The starting design was an 81-residue minibinder against a YbaK/aminoacyl-tRNA synthetase-associated domain-containing protein from Actinomycetes. All structures and binding effects here were predicted, and experiments might show otherwise.

Target sequence: MAVPDVVKTIVVRVGDGDYRFVLVPGDRVISWPKLRGLLGVNRLSMPDAATARDATGYERGTITPFGSTTAWPVIADERILGREITLGGGRHGVALAVDAAAAVGVLRATVADVSDAELPVSG

Starting binder: DELEEILEKLDEEFIEIIKRIIEQLKSSGEKVNMKIIFKNDYIVVEFYLDNPKFTLKVPSSDRLKKLLKENFGDDVEEEED

Predicted structure:
Amino acid sequence: MAVPDVVKTIVVRVGDGDYRFVLVPGDRVISWPKLRGLLGVNRLSMPDAATARDATGYERGTITPFGSTTAWPVIADERILGREITLGGGRHGVALAVDAAAAVGVLRATVADVSDAELPVSG
Amino acid sequence: DELEEILEKLDEEFIEIIKRIIEQLKSSGEKVNMKIIFKNDYIVVEFYLDNPKFTLKVPSSDRLKKLLKENFGDDVEEEED
Repeated sequence: MAVPDVVKTIVVRVGDGDYRFVLVPGDRVISWPKLRGLLGVNRLSMPDAATARDATGYERGTITPFGSTTAWPVIADERILGREITLGGGRHGVALAVDAAAAVGVLRATVADVSDAELPVSG
Repeated sequence: DELEEILEKLDEEFIEIIKRIIEQLKSSGEKVNMKIIFKNDYIVVEFYLDNPKFTLKVPSSDRLKKLLKENFGDDVEEEED
């Protein structure tokens, strides 16, 4: 499994008690300006591990939109499409493999350009 | 003992994750089929929605195999690598 096929699930706070799952390729990072633009908000933040666990039922490093205790809206970076991807599976050592289009369909994800290349690039 | 108790709790939590995934997939309105395949070093849990397949891959243990058989026995297939 190539690194680009690994997809990170990031929890983002858009308001008090209001969260989103953001899916980005493992070799990219969230573009906060693009995400703010998509959501129409001036500020976003990332909750701490305890808050994220309360919101999702998952520990840091294991988070996935699949099987979350709350079905927060999902935003998927468009670059995940067209292939099978690997997501976290809700606990350490567990991975979920799924066709990206199928995942987007089940999650009813909003697909958009919400990532940037990771910097600095060294190789 | 403490390590074993932690592992048992994690395995029970994983069973609940599987149950929530099943319910989430069923909300798509399709029949969900599941296969659980025991391999030497890991367990594969496959979910089918007619065409697309979702696959969980998790480290194997006798403890987790027992829980999976107890909770999903009809869907378990034994397979050795």

The binder's third strand paired with a target strand, Thr55 and Lys57 making backbone hydrogen bonds to target Ala97 and Ala95. From this binder strand, Phe54 reached a hydrophobic patch of target Phe66, Val98, Ala102, Ala103 and Val106. The binder's first helix lay alongside, its Asp11 forming a salt bridge with target Arg91, and its Arg20 and Gln24 hydrogen bonding to the backbone around target Gly67.

## Mutant 1

R20E/F54E ranked far worse than the starting design and gave no reliable pose. Binder Arg20 had bonded to target Gly67, and binder Phe54 had covered the hydrophobic patch. Burying a carboxylate there would probably be costly, though either mutation could have contributed.

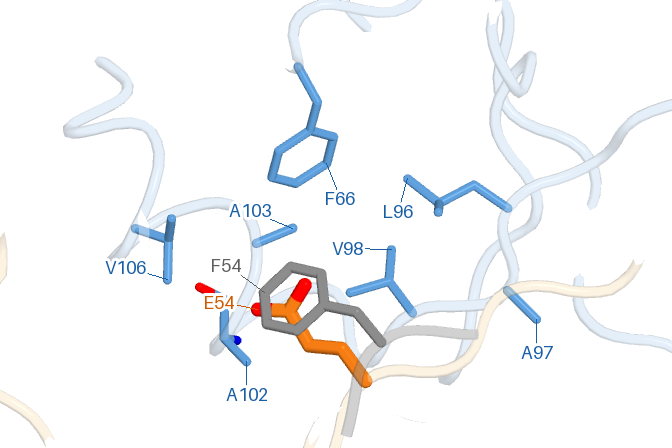
F54E by target Phe66, Val98 and Val106, with the old side chain gray, the new one orange and target residues blue. Only one of the repeated predictions is pictured each time, with dashes for its possible hydrogen bonds; the text counts only contacts that most of the models share.

## Mutant 2

I17S/T55V was favored by the calculation and became the parent. Binder Ile17 had touched target Tyr58 and Gly90, whereas serine reached only Tyr58. Binder Val55 kept the backbone bond to target Ala97. The contacts did not explain the gain, although valine generally suits strands.

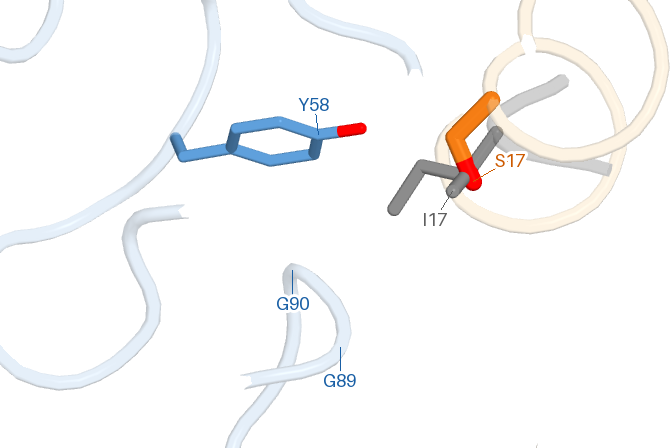
I17S beside target Tyr58, Gly89 and Gly90.

## Mutant 3

E13K/K35N/L56M was strongly disfavored against the new parent. Reversing the charge of binder Glu13 removed a salt bridge to target Arg53, a plausible cost. Binder Met56 retained leucine's contact with target Leu96 and added Val94, while binder position 35 had no consistent contact before or after.

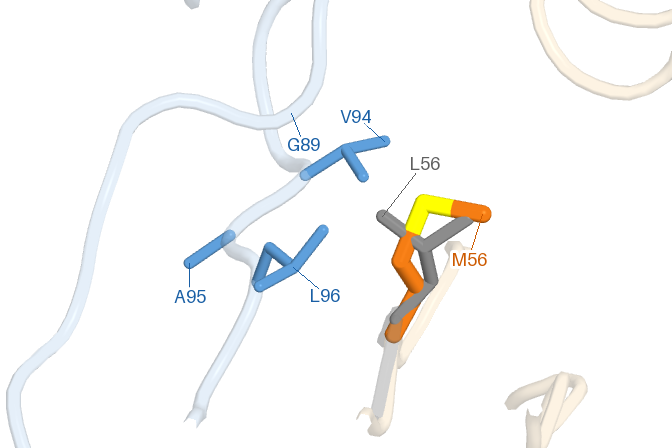
L56M next to target Val94 and Leu96.

## Mutant 4

F54D/K57Q/V58Y ranked far below the parent, and the binder could not be placed with confidence. All three mutations fell on the pairing strand. Aspartate probably suited the hydrophobic patch poorly, and tyrosine may have been too large where binder Val58 had met target Val94.

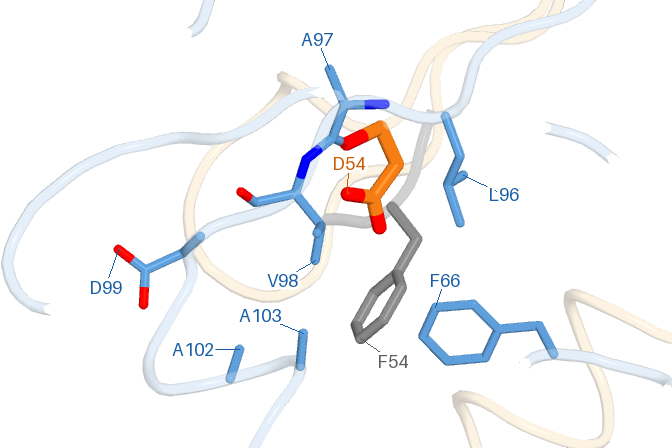
F54D with target Phe66, Val98 and Ala103.

## Mutant 5

R20V/L25V/K57I ranked much worse. On the binder's helix, Val20 lost arginine's hydrogen bond to target Gly67 and contact with Thr69, and Val25 only grazed target Val106. Binder Ile57 preserved the strand pairing, but Phe54 lost target Ala102 and Ala103. The shorter helix side chains may have loosened the fit.

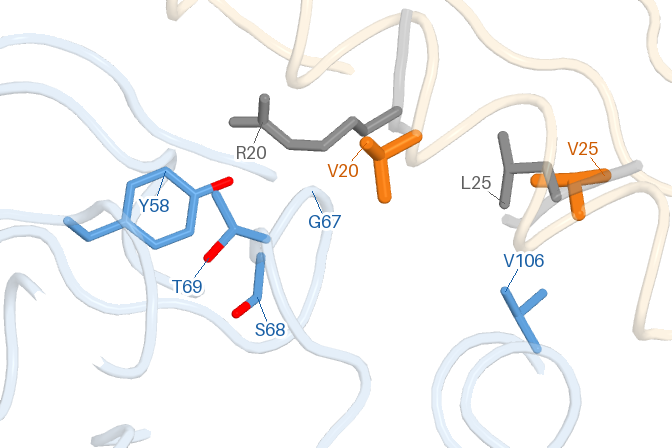
R20V and L25V near target Gly67, Thr69 and Val106.

## Mutant 6

F14W/F54I was disfavored by the calculation. Binder Trp14 kept phenylalanine's contacts with target Arg91 and Val94, adding Gly90 and a hydrogen bond to the Gly89 backbone. Binder Ile54 touched target Phe66, Leu96 and Val98 but no longer reached Ala102, Ala103 or Val106, and binder Arg63 came near the like-charged target Arg91. These changes may have outweighed the new bond.

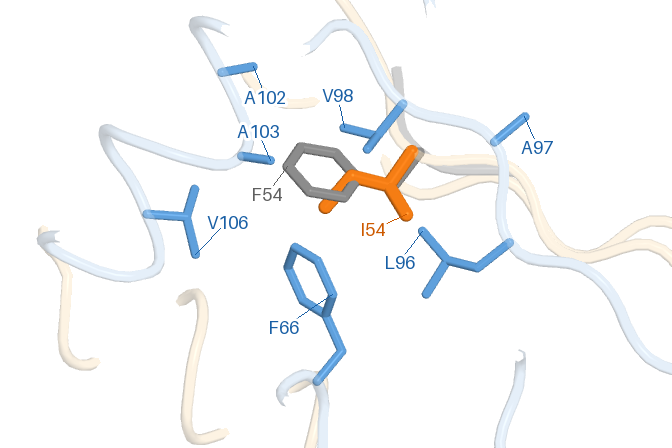
F54I with target Phe66, Leu96, Val98 and Val106.

## Mutant 7

P52G/F54L/D81N ranked about level with the parent, which was retained. The pose shifted: binder positions 52 and 54 left the hydrophobic patch, and Val55 lost its bond to target Ala97. New contacts from binder Glu30 and Val32 to target Val106 may have compensated. The binder's last residue stayed outside the interface.

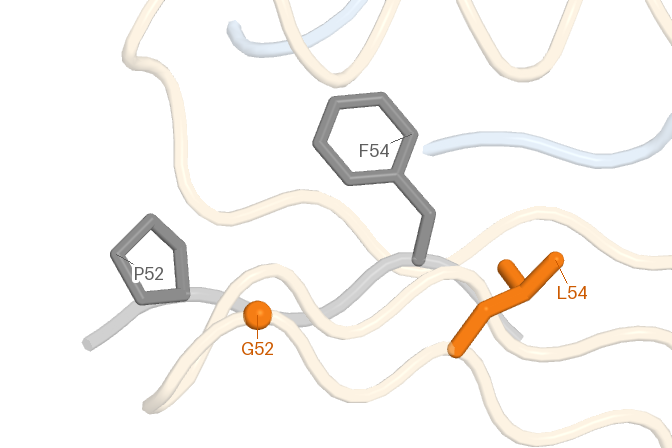
F54L and P52G, with the old binder superimposed on the new pose and no target residue near enough to draw.

## Mutant 8

S17R/L56F was heavily disfavored. Binder Arg17 added hydrogen bonds to target Tyr58 and the Gly90 backbone, and binder Phe56 touched target Gly89 as well as Leu96. However, binder Phe14 lost target Val94. Two larger side chains may have crowded this region despite their added contacts.

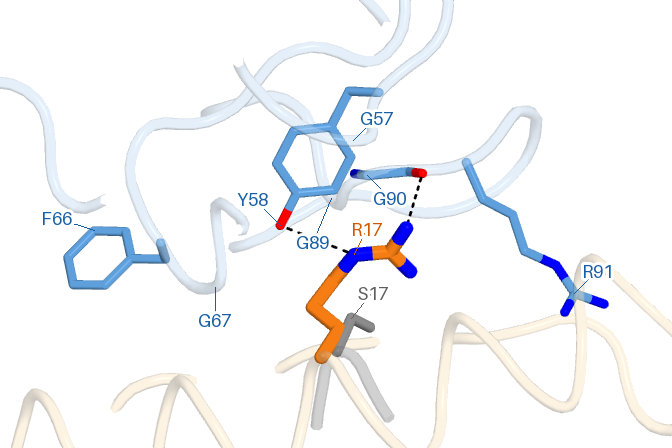
S17R beside target Tyr58 and Gly90.

## Mutant 9

F14W/P52S ranked far better and was carried forward. Binder Trp14 again bonded to the target Gly89 backbone and lay against Gly90, Arg91 and Val94. Tryptophan offers a broader ring than phenylalanine and an NH donor, which plausibly suited this glycine-rich loop. Binder Ser52 kept little of proline's contact with target Ala102, while binder Leu56 and Pro59 gained target Val94. Since Trp14 had also appeared in a disfavored mutant, its accompanying mutation apparently mattered.

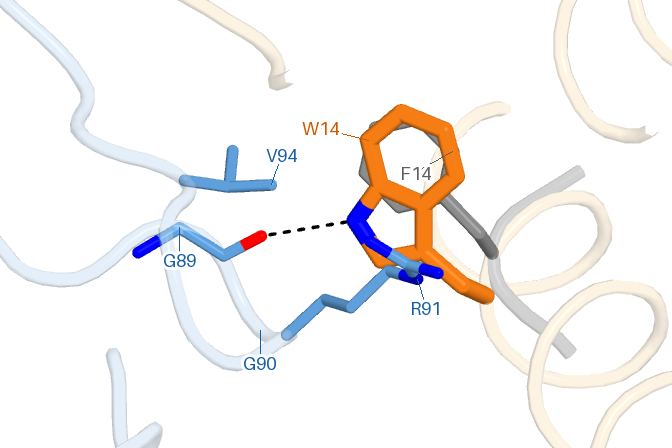
F14W against target Gly89, Gly90, Arg91 and Val94.

## Mutant 10

D11F/S17R ranked far worse than this parent. Phenylalanine could not replace the salt bridge from binder Asp11 to target Arg91. Binder Arg17 again bonded to target Tyr58, but binder Trp14 lost its hold on target Gly89 and Gly90. Both Arg17 mutants thus disturbed binder position 14, suggesting competition for space.

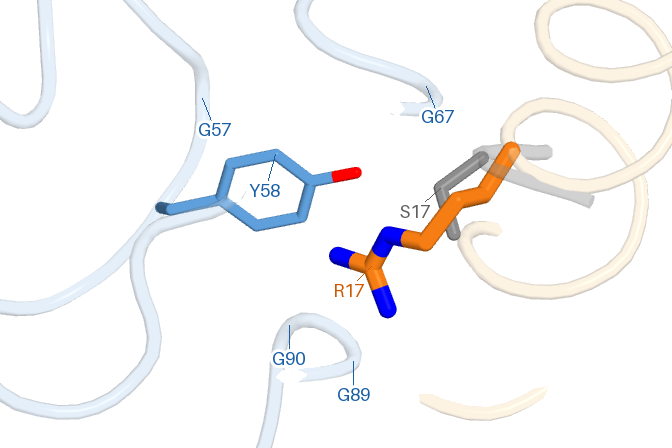
S17R near target Tyr58, Gly89 and Gly90.

## Mutant 11

F54I/D62E left the ranking essentially unchanged and was not kept. Binder Ile54 gave up target Ala102, Ala103 and Val106 while holding Phe66, Leu96 and Val98. Binder Ser28 picked up target Val106, perhaps offsetting the loss. Neither acid at binder position 62 made a lasting contact.

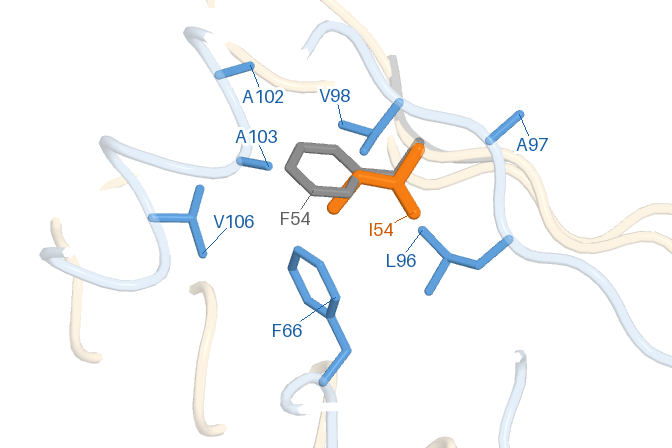
F54I facing target Phe66, Leu96 and Val98.

## Mutant 12

Q24N/L25A/K57M was strongly disfavored, with no dependable pose. Binder Gln24 had bonded to the backbone of target Pro65 and Gly67, and binder Leu25 had rested on target Val106. The shorter replacements probably fell short of these partners. Methionine could in principle keep the backbone bond of binder Lys57, but removed its charge.

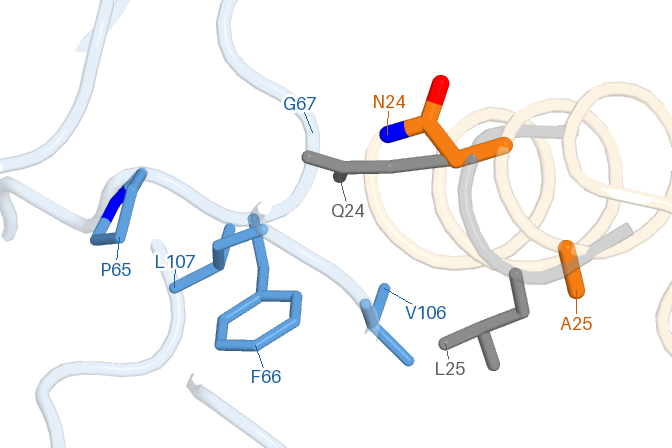
Q24N and L25A, overlaid on the parent's pose, near target Pro65, Gly67 and Val106.

## Mutant 13

S27D/N33D/F54I was neither favored nor disfavored, so the parent stood. Binder position 27 still only brushed target Arg108, and binder position 33 remained without a stable partner. Binder Ile54 again covered less of the patch while Ser28 gained target Val106, supporting the idea that this parent tolerated isoleucine.

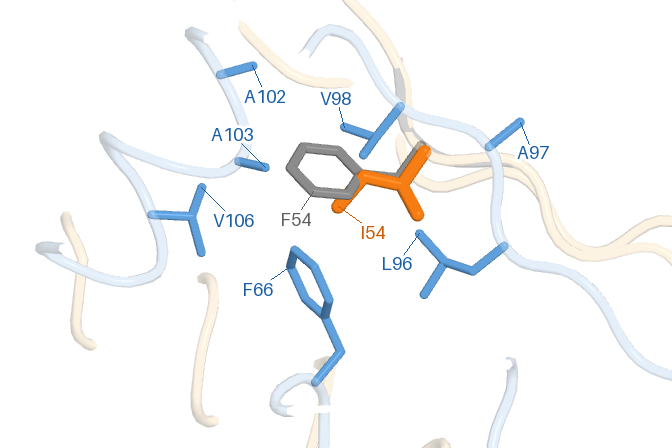
F54I shown with target Phe66, Val98, Ala102 and Val106.

## Mutant 14

L56R/K57H ranked much worse than the parent. Binder Arg56 gained a hydrogen bond to target Gly89 but brought a charge beside the nonpolar Val94 and Leu96. Binder His57 lost the backbone bond to target Ala95, and binder Trp14 lost target Gly90 and Val94. One new bond seemed a poor exchange for strand pairing and packing.

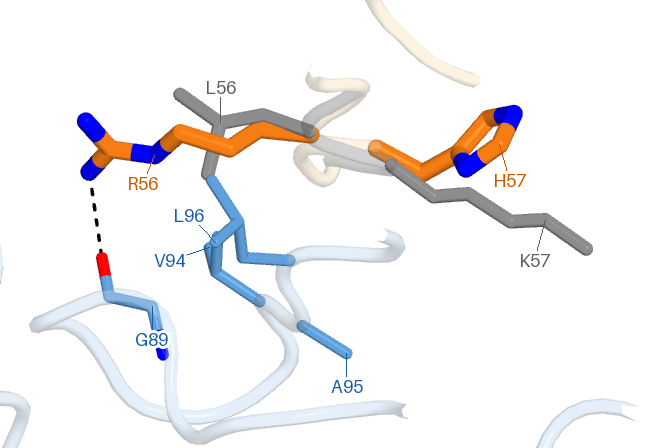
L56R and K57H along target Gly89, Val94, Ala95 and Leu96.

## Mutant 15

R20T/L56D/L64D was sharply disfavored and yielded no trustworthy pose. Binder Leu56 had lain against target Val94 and Leu96, an unlikely home for aspartate, and binder Leu64, in the second helix, against target Arg91. Threonine probably also lacked the reach of binder Arg20 toward target Gly67.

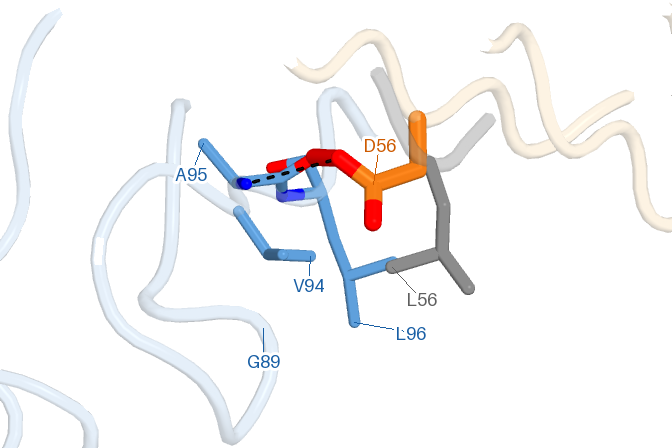
L56D beside target Val94 and Leu96.

## Mutant 16

E2T/L7E/D50E ranked better and became the parent. Binder Leu7 had made no persistent contact, but glutamate formed a salt bridge and a backbone hydrogen bond with target Arg91. Binder Leu10 also settled against that arginine, and binder Arg63 was no longer close to it. Improved charge pairing was a likely explanation, although the two loop mutations, both outside the interface, were not tested separately.

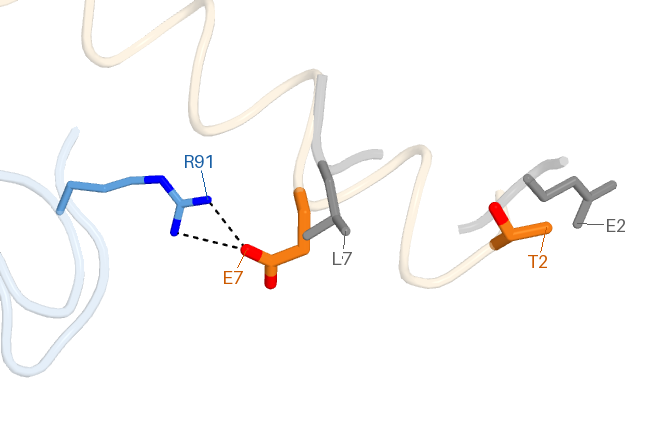
L7E and E2T, with target Arg91.

## Mutant 17

L10E/S28A/K69R ranked worse. Binder Leu10 had packed against target Glu59 and Arg91, whereas glutamate only skimmed Arg91 and His92, and binder Glu7 lost its salt bridge. Another acid near target Glu59 may have been unfavorable. Binder Ala28 gained target Val106, and binder position 69 stayed uninvolved.

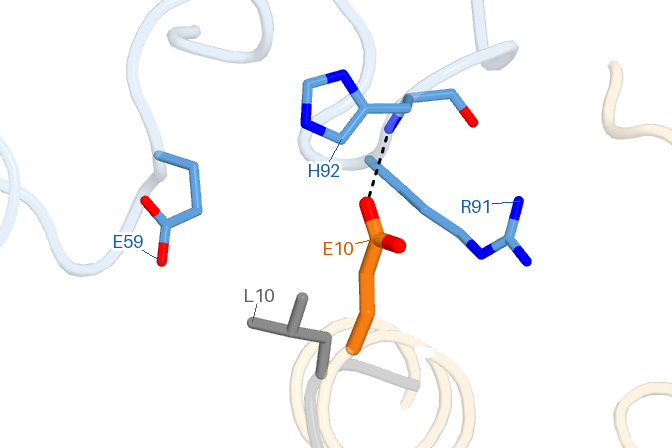
L10E among target Glu59, Arg91 and His92.

## Mutant 18

L10E/F54L/P59K was strongly disfavored by the calculation. In a shifted pose, binder Glu10 took over the salt bridge to target Arg91 from binder Glu7. Binder Leu54 left the hydrophobic patch, Lys59 lost proline's contacts with target Gly93 and Val94, and binder Val55 no longer paired with target Ala97. Loosening of the strand probably outweighed new contacts around target Val106.

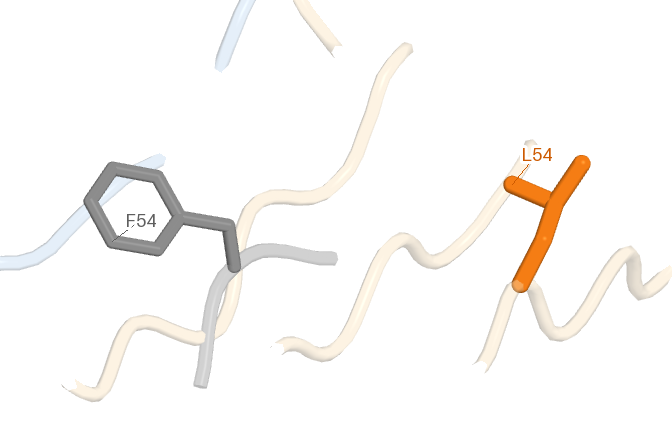
F54L, with the old binder aligned to the new pose and no target residue within drawing distance.

## The final design and what the target wants

The best design was mutant 16, which carried E2T/L7E/F14W/I17S/D50E/P52S/T55V. It ranked far better than the start, with a confidently predicted interface.

Final binder: DTLEEIEEKLDEEWIESIKRIIEQLKSSGEKVNMKIIFKNDYIVVEFYLENSKFVLKVPSSDRLKKLLKENFGDDVEEEED

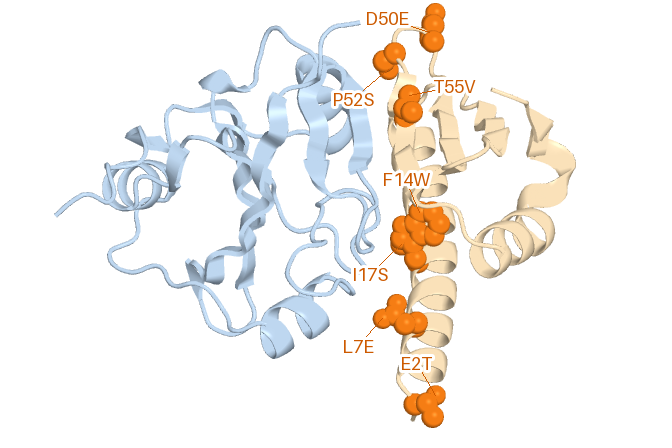
The whole final complex, with the target pale blue, the binder pale orange and side chains that differ from the start as orange spheres.

Because mutations always came in groups, preferences at single positions remained inferences. The predictions favored a binder strand paired through positions 55 and 57 with target Ala97 and Ala95, with nonpolar side chains at binder positions 54, 56, 58 and 59. Phenylalanine at 54 covered the hydrophobic patch most fully. Isoleucine was tolerated in the later parent, while both leucine mutants changed pose. Every mutant that replaced binder Arg20, Leu56 or Lys57 ranked far worse.

Along the binder's helix, the predictions favored acids at 7 and 11 flanking Leu10 around target Arg91, tryptophan at binder position 14 and a small residue at 17. They also favored keeping binder Arg20 and Gln24, long donors that reached the target backbone, and binder Leu25 against target Val106. They argued against charge at binder positions 54 or 56, an acid at 10, arginine at 17, and shorter side chains at 20, 24 and 25.